The target is an Lrp/AsnC family transcriptional regulator from Alphaproteobacteria.

Target sequence: MRAVFVQLQCQPGKTYEVADALFEREIVSELYSTSGEYDLLMKIYIDTEDDIGKFINEHVANVPGIVRSLTTLTFRAF

Starting minibinder: SELAEKIKDELQEFLKKNPSLREFLVLAEDKNGNELFLLVKVEDEGDDGDFNFEVEVSDKNGNVILSFKVKDGEVFLISQ

Predicted starting complex, target first:
């Protein structure tokens, strides 16, 4: 399992509905309300053998009210 | 740029395992331990799993220090 952070931009007035839907999917480890271009910051755990993009598309991106998302991950040094 | 070439190699390998990602941020470090933030935008997927993408590298203060495109396996600097 690895931690992946996802920032979510929600349709105006839909942030709480999006958050509720994410919790119902039982994937959320941590969820925070944020200011700026994004409305939510979410921490999730994904199996290291799984395609991160596919997981996001299947469990997150299809939640009604999400305009866009940005996934953040960590690499070792370059 | 040696940094851009290393980033290209790592991202090509990562994207082969994660071909559905199109835009993402990477937290990393350079060889001296300085924090780097890589904003990656995938343009398309080539034959045999090579990817074309852009990378914008920023420091911890948000200053863009390197920007480049990877096309057909080659690095093309946009800014430095």
């Amino acid at each position: 399992m690895r931690a992946v952070f996802v920032q979510l931009q929600c349709q105006p007035g839909k942030t709480y509905e999006v958050a509720d839907a994410l919790f119902e999917r039982e994937i959320v480890s941590e969820l925070y309300s944020t200011s700026g271009e994004y409305d939510l910051l979410m921490k999730i755990y994904i199996d290291t053998e799984d395609d991160i993009g596919k997981f996001i598309n299947e469990h997150v991106a299809n939640v009604p009210g999400i305009v866009r998302s940005l996934t953040t991950l960590t690499f070792r040094a370059f | 740029s040696e940094l851009a070439e290393k980033i290209k190699d790592e991202l090509q390998e990562f994207l082969k395992k994660n071909p559905s990602l199109r835009e993402f941020l990477v937290l990393a470090e350079d060889k001296n331990g300085n924090e780097l933030f890589l904003l990656v935008k995938v343009e398309d997927e080539g034959d045999d799993g090579d990817f074309n993408f852009e990378v914008e590298v920023s420091d911890k203060n948000g200053n863009v220090i390197l920007s480049f495109k990877v096309k057909d396996g080659e690095v093309f600097l946009i800014s430095q």

Every structure and every gain or loss in binding described here comes from calculation, and none has been checked by measurement.

## Mutant 1

We begin with K6L+F24N+E29V, which is predicted to weaken binding relative to the template, our best design so far. In the template, K6 on the first helix rests against the target's F78. On the first strand, F24 covers target T71 and L73, while E29 touches A77 and pairs its backbone with F78. The mutant has no reliable pose. Losing the F24 ring may hurt, but the changes cannot be separated.

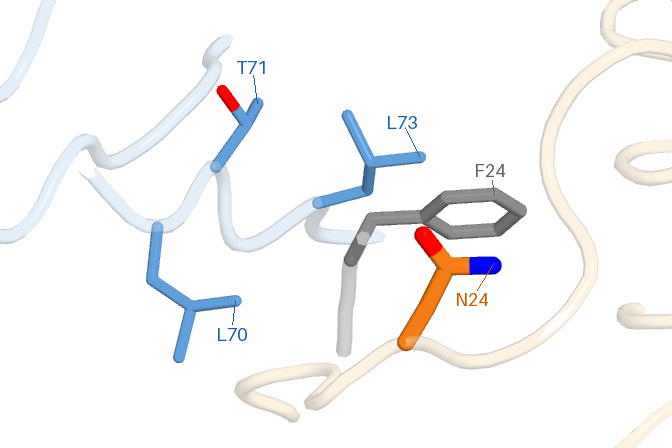
F24N near target L70, T71 and L73, with the old side chain gray, the new one orange and target residues blue. Here and below, any dashes link polar atoms that lie close in one sampled model; some don't hold up in repeat predictions, and the text doesn't count them.

## Mutant 2

The calculation disfavors N18E. The binder's N18, in the loop after the helix, touches target I52 and hydrogen-bonds to its backbone. With glutamate, the complex becomes uncertain. A longer, negative side chain plausibly fits badly beside the target's acidic D50 and D51.

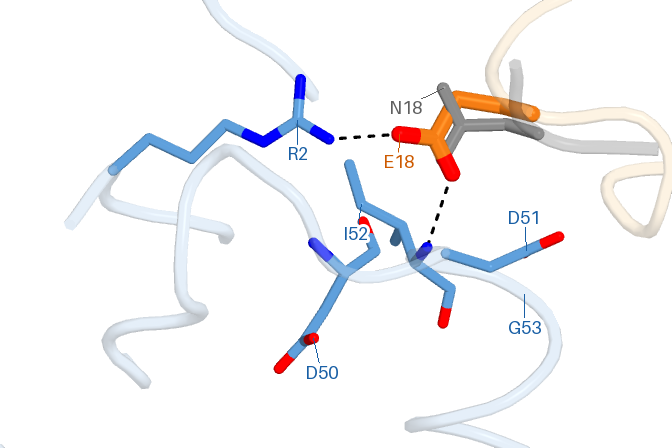
N18E with target R2, D50, D51, I52 and G53.

## Mutant 3

F14L+N18F+P19V is also predicted to weaken binding. The helix residue F14 lies against target I52, L73 and F75, while P19 only grazes D51. No dependable pose emerges. One suspect is the ring at binder position 18, which cannot make asparagine's side-chain hydrogen bonds.

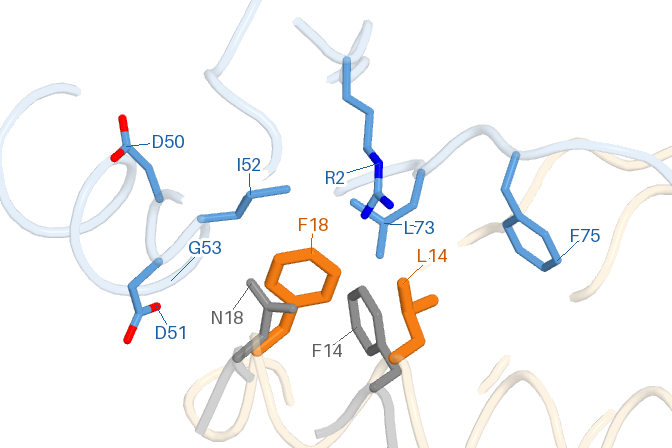
N18F and F14L with target R2, D50, D51, I52, G53, L73 and F75.

## Mutant 4

With E35P, predicted binding is essentially unchanged. This position on the binder's second strand makes no lasting target contact as either glutamate or proline, which probably explains the indifference. We keep E35.

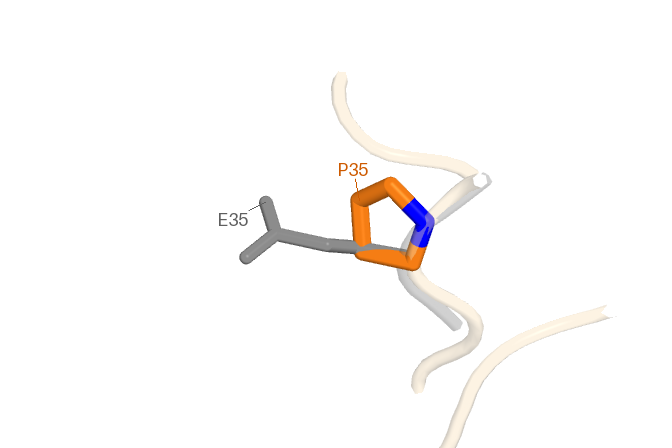
E35P, with no target residue near enough to draw.

## Mutant 5

Next is L25Y+V26F, which the calculation disfavors. The binder's L25 pairs its backbone with target T71 and L73, as neighboring strands do in a sheet, and its side chain touches T72. V26 meets target F75. The mutant cannot be placed with confidence, perhaps because added bulk crowds the paired strands.

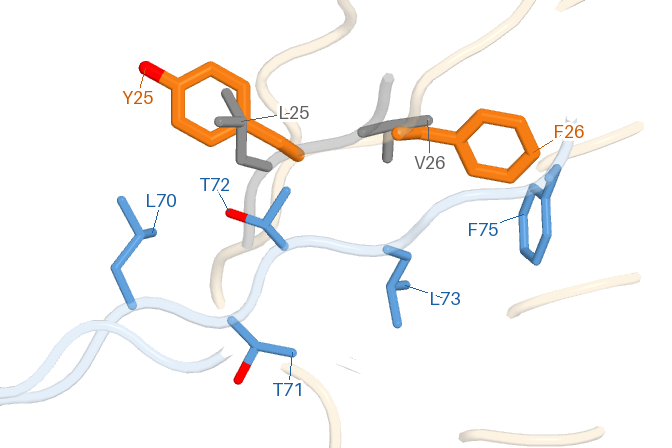
L25Y and V26F with target L70, T71, T72, L73 and F75.

## Mutant 6

E23D makes little difference to predicted binding. Near the start of the binder's first strand, E23 just brushes target L70 and T71, and the shorter aspartate has no persistent contact. That light touch seems dispensable, and the template stands.

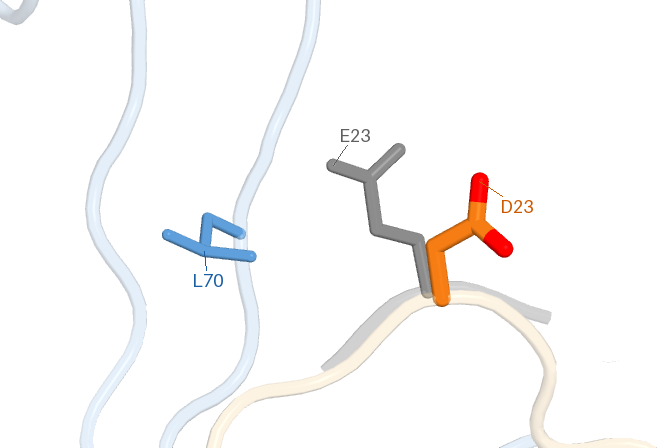
E23D beside target L70.

## Mutant 7

Binding is predicted to weaken with N18I+E29L+K31W. These changes put hydrophobic groups where the template's N18 hydrogen-bonds to target I52, and where E29 and the loop residue K31 hold F78 through their backbones. The resulting pose is unreliable. Either end of the interface could be responsible.

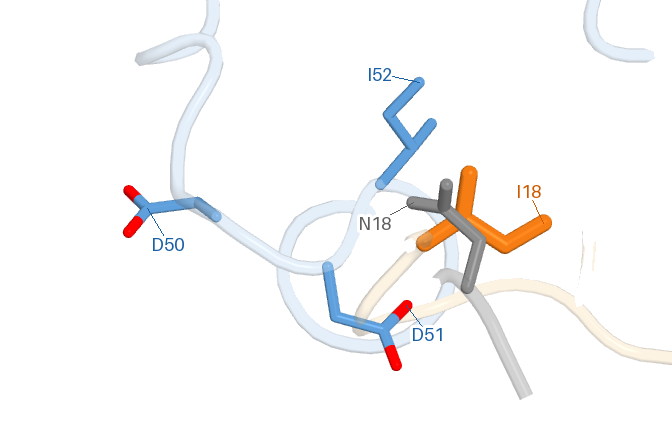
N18I, overlaid on the template's pose, with target D50, D51 and I52.

## Mutant 8

The calculation goes against L21E+F24W+L39S. The template's loop residue L21 nestles against target I52 and G53, F24 covers T71 and L73, and L39 on the second strand skims L70. We get no clear bound arrangement. Burying a charge against the target's I52 could be costly, though the larger ring or the loss of L39 may matter too.

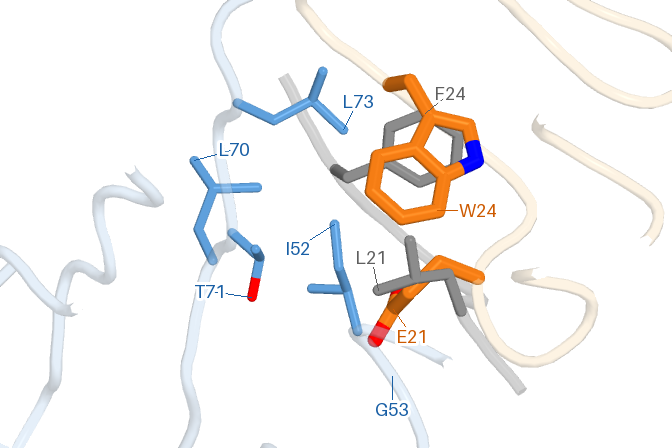
F24W and L21E with target I52, G53, L70, T71 and L73.

## Mutant 9

P19Y+E23W+L27Y is predicted to weaken binding. Binder P19 and E23 are marginal contacts, but L27 is central, pairing its backbone with target L73 and F75 and leaning on T74. With no trustworthy model of the mutant complex, we cannot tell which new ring is unwelcome.

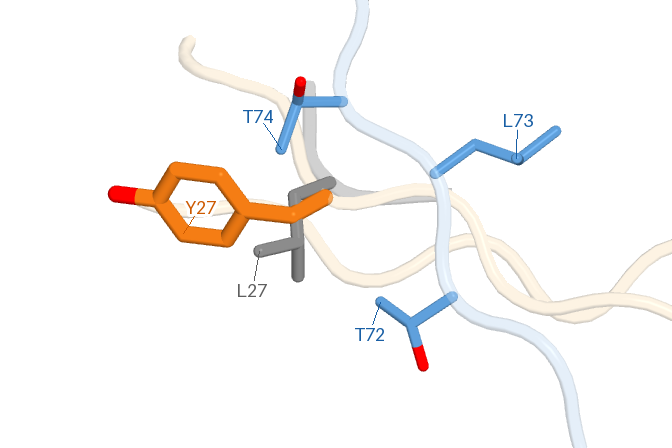
L27Y with target T72, L73 and T74.

## Mutant 10

F14L+L25V+L27F is predicted to strengthen binding, and it becomes the template. The binder's L14 keeps target L73 and F75 but gives up I52. V25 retains the backbone pairing and touches L70 as well as T72, while F27 makes the same contacts as the leucine did. Elsewhere, binder E10 gains contact with target F75, and N18 with D51.

Valine's branched side chain suits a strand and may steady the pairing, though the credit belongs to the set. Notice that F14L also appeared in mutant 3, so its partners matter.

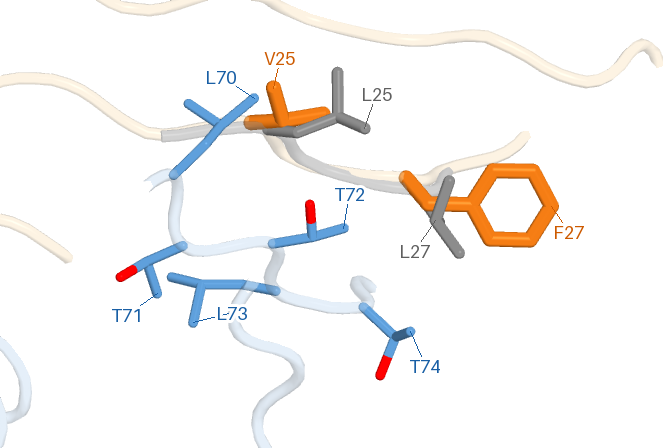
L25V and L27F with target L70, T71, T72, L73 and T74.

## Mutant 11

D30Q leaves the prediction about where it was. At the end of the binder's first strand, D30 scarcely reaches target A77 and F78, whereas glutamine settles against F78. However, the backbone bond from binder E29 shifts from F78 to A77, binder L38 loses F78, and E10 loses F75. Gains and losses appear to cancel, so D30 stays.

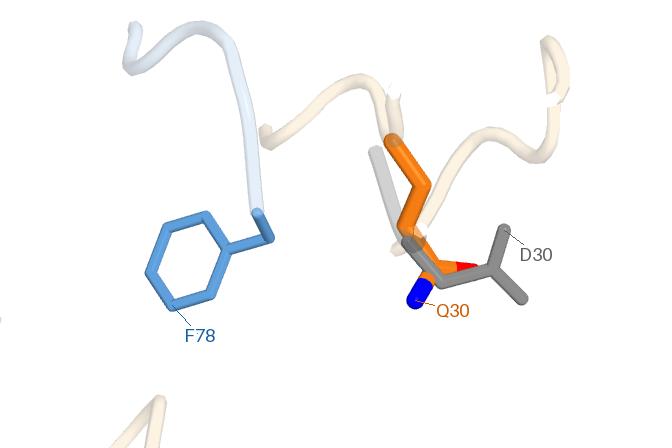
D30Q beside target F78.

## Mutant 12

On its own, K6Y is disfavored by the calculation. The binder's lysine lies against target F78, and with tyrosine there is no convincing pose. A flexible chain may accommodate the target's ring better than a second rigid ring can.

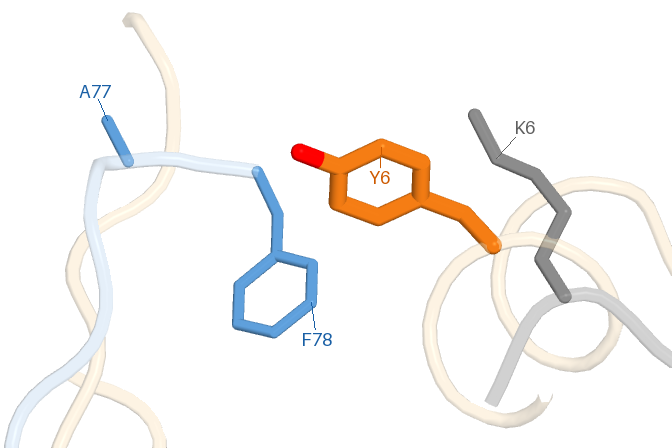
K6Y with target A77 and F78.

## Mutant 13

For L21F+V25G, the prediction is weaker binding. Phenylalanine must fit where the binder's L21 meets target I52 and G53. Glycine removes the side chain that touches target L70 and T72, and probably loosens the strand. Either could explain why the pose is now in doubt.

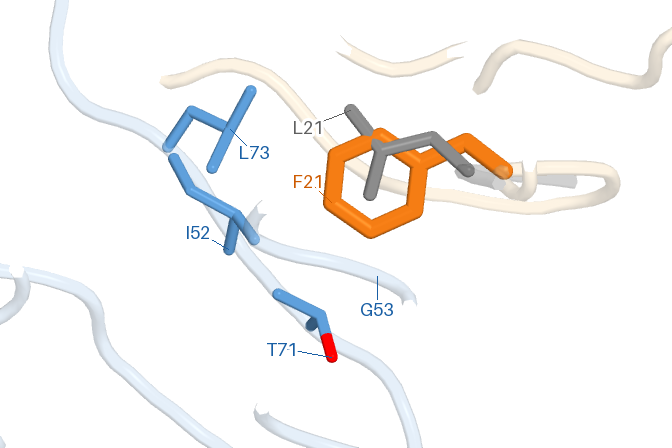
L21F with target I52, G53, T71 and L73.

## Mutant 14

L3I+E10K+K31T is disfavored as well. On the template's helix, L3 lightly touches target F78, and E10 lies against F75 and F78. K31 bonds to F78 through its backbone. All the changes surround the target's final residue, but the mutant's placement is too uncertain to single one out.

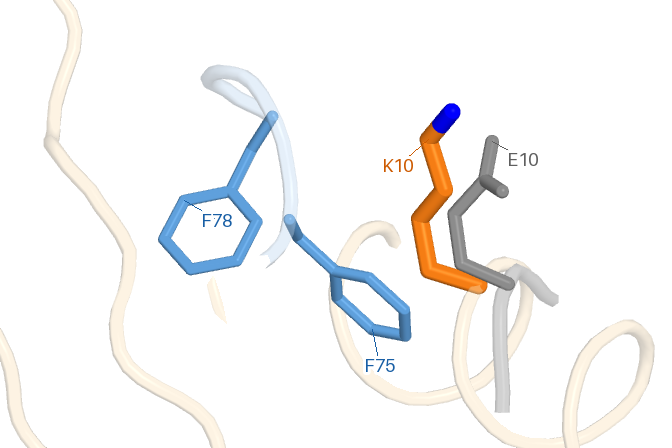
E10K with target F75 and F78.

## Mutant 15

Turning to L3I+E10V+D30I, we find that binding is predicted to weaken. Binder L3 and D30 sit at the fringe of target F78, while E10 reaches both F75 and F78. No firm pose is found. Valine may be too short for that reach, and both it and isoleucine suit a helix less well than the residues they replace.

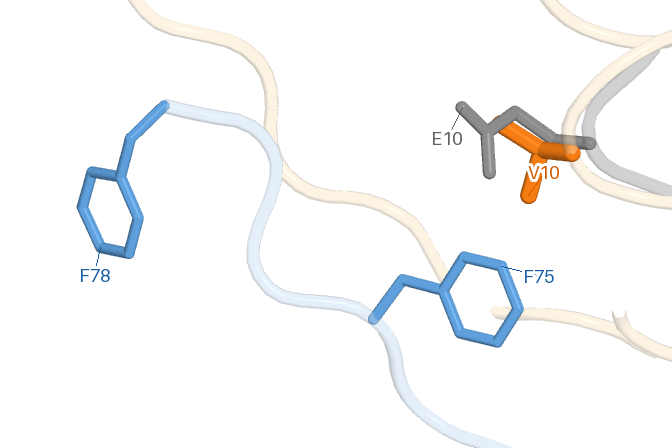
E10V with target F75 and F78.

## Mutant 16

The calculation strongly disfavors E10D+S20A, and the complex is poorly defined. In the template's loop, S20 hydrogen-bonds to target D51 through both backbone and side chain, and touches G53 and K54. Alanine lacks that hydroxyl, while aspartate shortens the binder's reach toward target F75 and F78. The large drop may reflect damage at both sites.

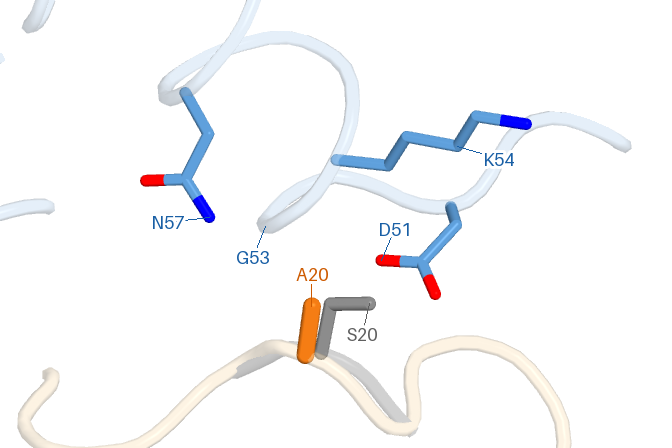
S20A with target D51, G53, K54 and N57.

## Mutant 17

N18S is favored by the calculation and carried forward. Like asparagine, the binder's serine touches target D51 and I52 and hydrogen-bonds to the I52 backbone, so the contacts alone do not explain the gain. Together with the glutamate, phenylalanine and isoleucine mutants, it suggests a preference for a small, neutral, polar residue.

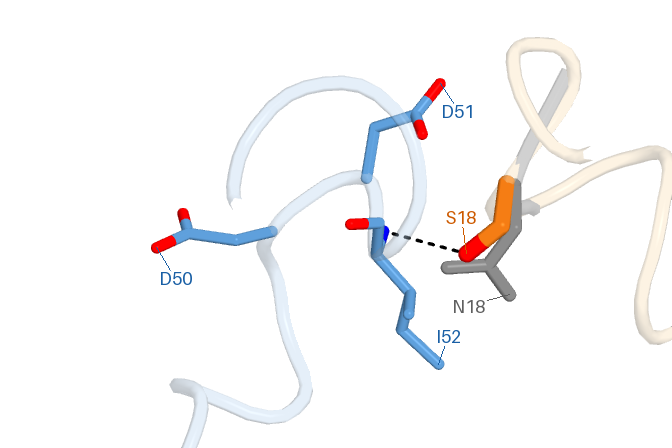
N18S with target D50, D51 and I52.

## Mutant 18

E10R+E29S is predicted to strengthen binding greatly, and both changes join the template. The binder's R10 still lies against target F75 and F78, and adds hydrogen bonds to the backbone of R76 and A77, despite the like charge of R76 nearby. S29 preserves the backbone bond to F78. Binder L3 now rests on F78, and A28 gains F75.

Arginine's length and hydrogen-bonding tip are a plausible cause, and the lysine in mutant 14 hints that charge alone is not enough. Neither change is tested alone, however.

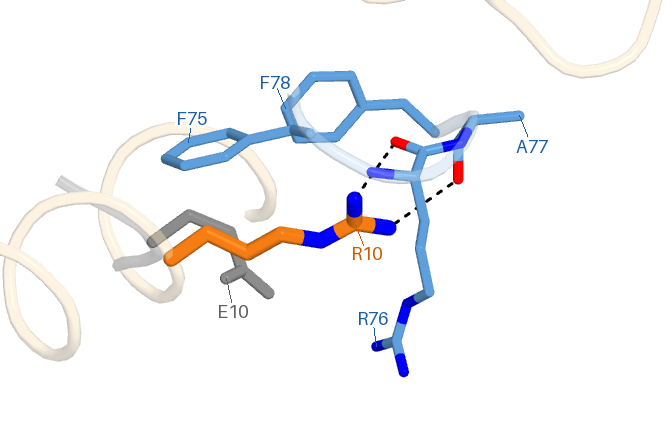
E10R with target F75, R76, A77 and F78.

## What the target asks of a binder

The best design carries E10R+F14L+N18S+L25V+L27F+E29S. The calculation favors it by a wide margin over the start and models its interface with confidence.

Final sequence: SELAEKIKDRLQELLKKSPSLREFVVFASDKNGNELFLLVKVEDEGDDGDFNFEVEVSDKNGNVILSFKVKDGEVFLISQ

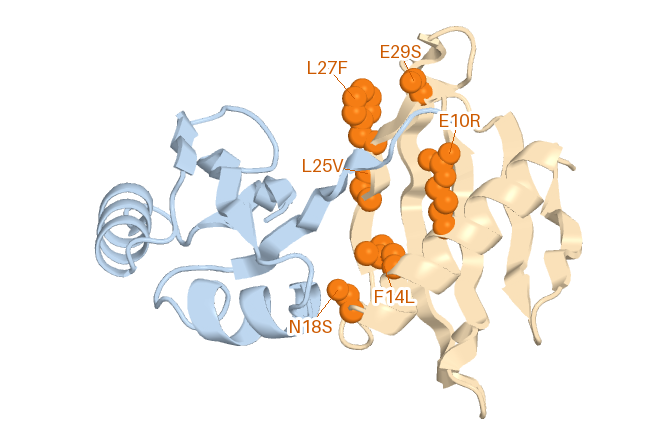
The final complex, with the target pale blue, the binder pale orange and side chains that differ from the start as orange spheres.

The predictions favor a binder strand that pairs with the target's last strand, through the backbones of binder V25 and F27, with S29 and K31 holding target F78. Hydrophobic side chains cover this stretch: binder L11, L14, F24, V26 and A28 gather over target L73 and F75, while L3, I7, L38 and the flexible K6 surround F78. At binder position 10, the favored residue is a long arginine that can both lie against the target's rings and bond to its backbone.

Around target D51 to K54, the predictions favor small polar residues at binder positions 18 and 20 and leucine at 21. Nearby, the binder's K17 forms a modelled salt bridge with target E49.

They argue against an acid at binder position 18 and tyrosine at 6. Less certainly, because these changes come in groups, they discourage large hydrophobic residues at 18, short ones at 10, glycine or tyrosine at 25, and loss of the S20 hydroxyl. The changes tried singly at binder positions 23, 30 and 35 offer no predicted gain.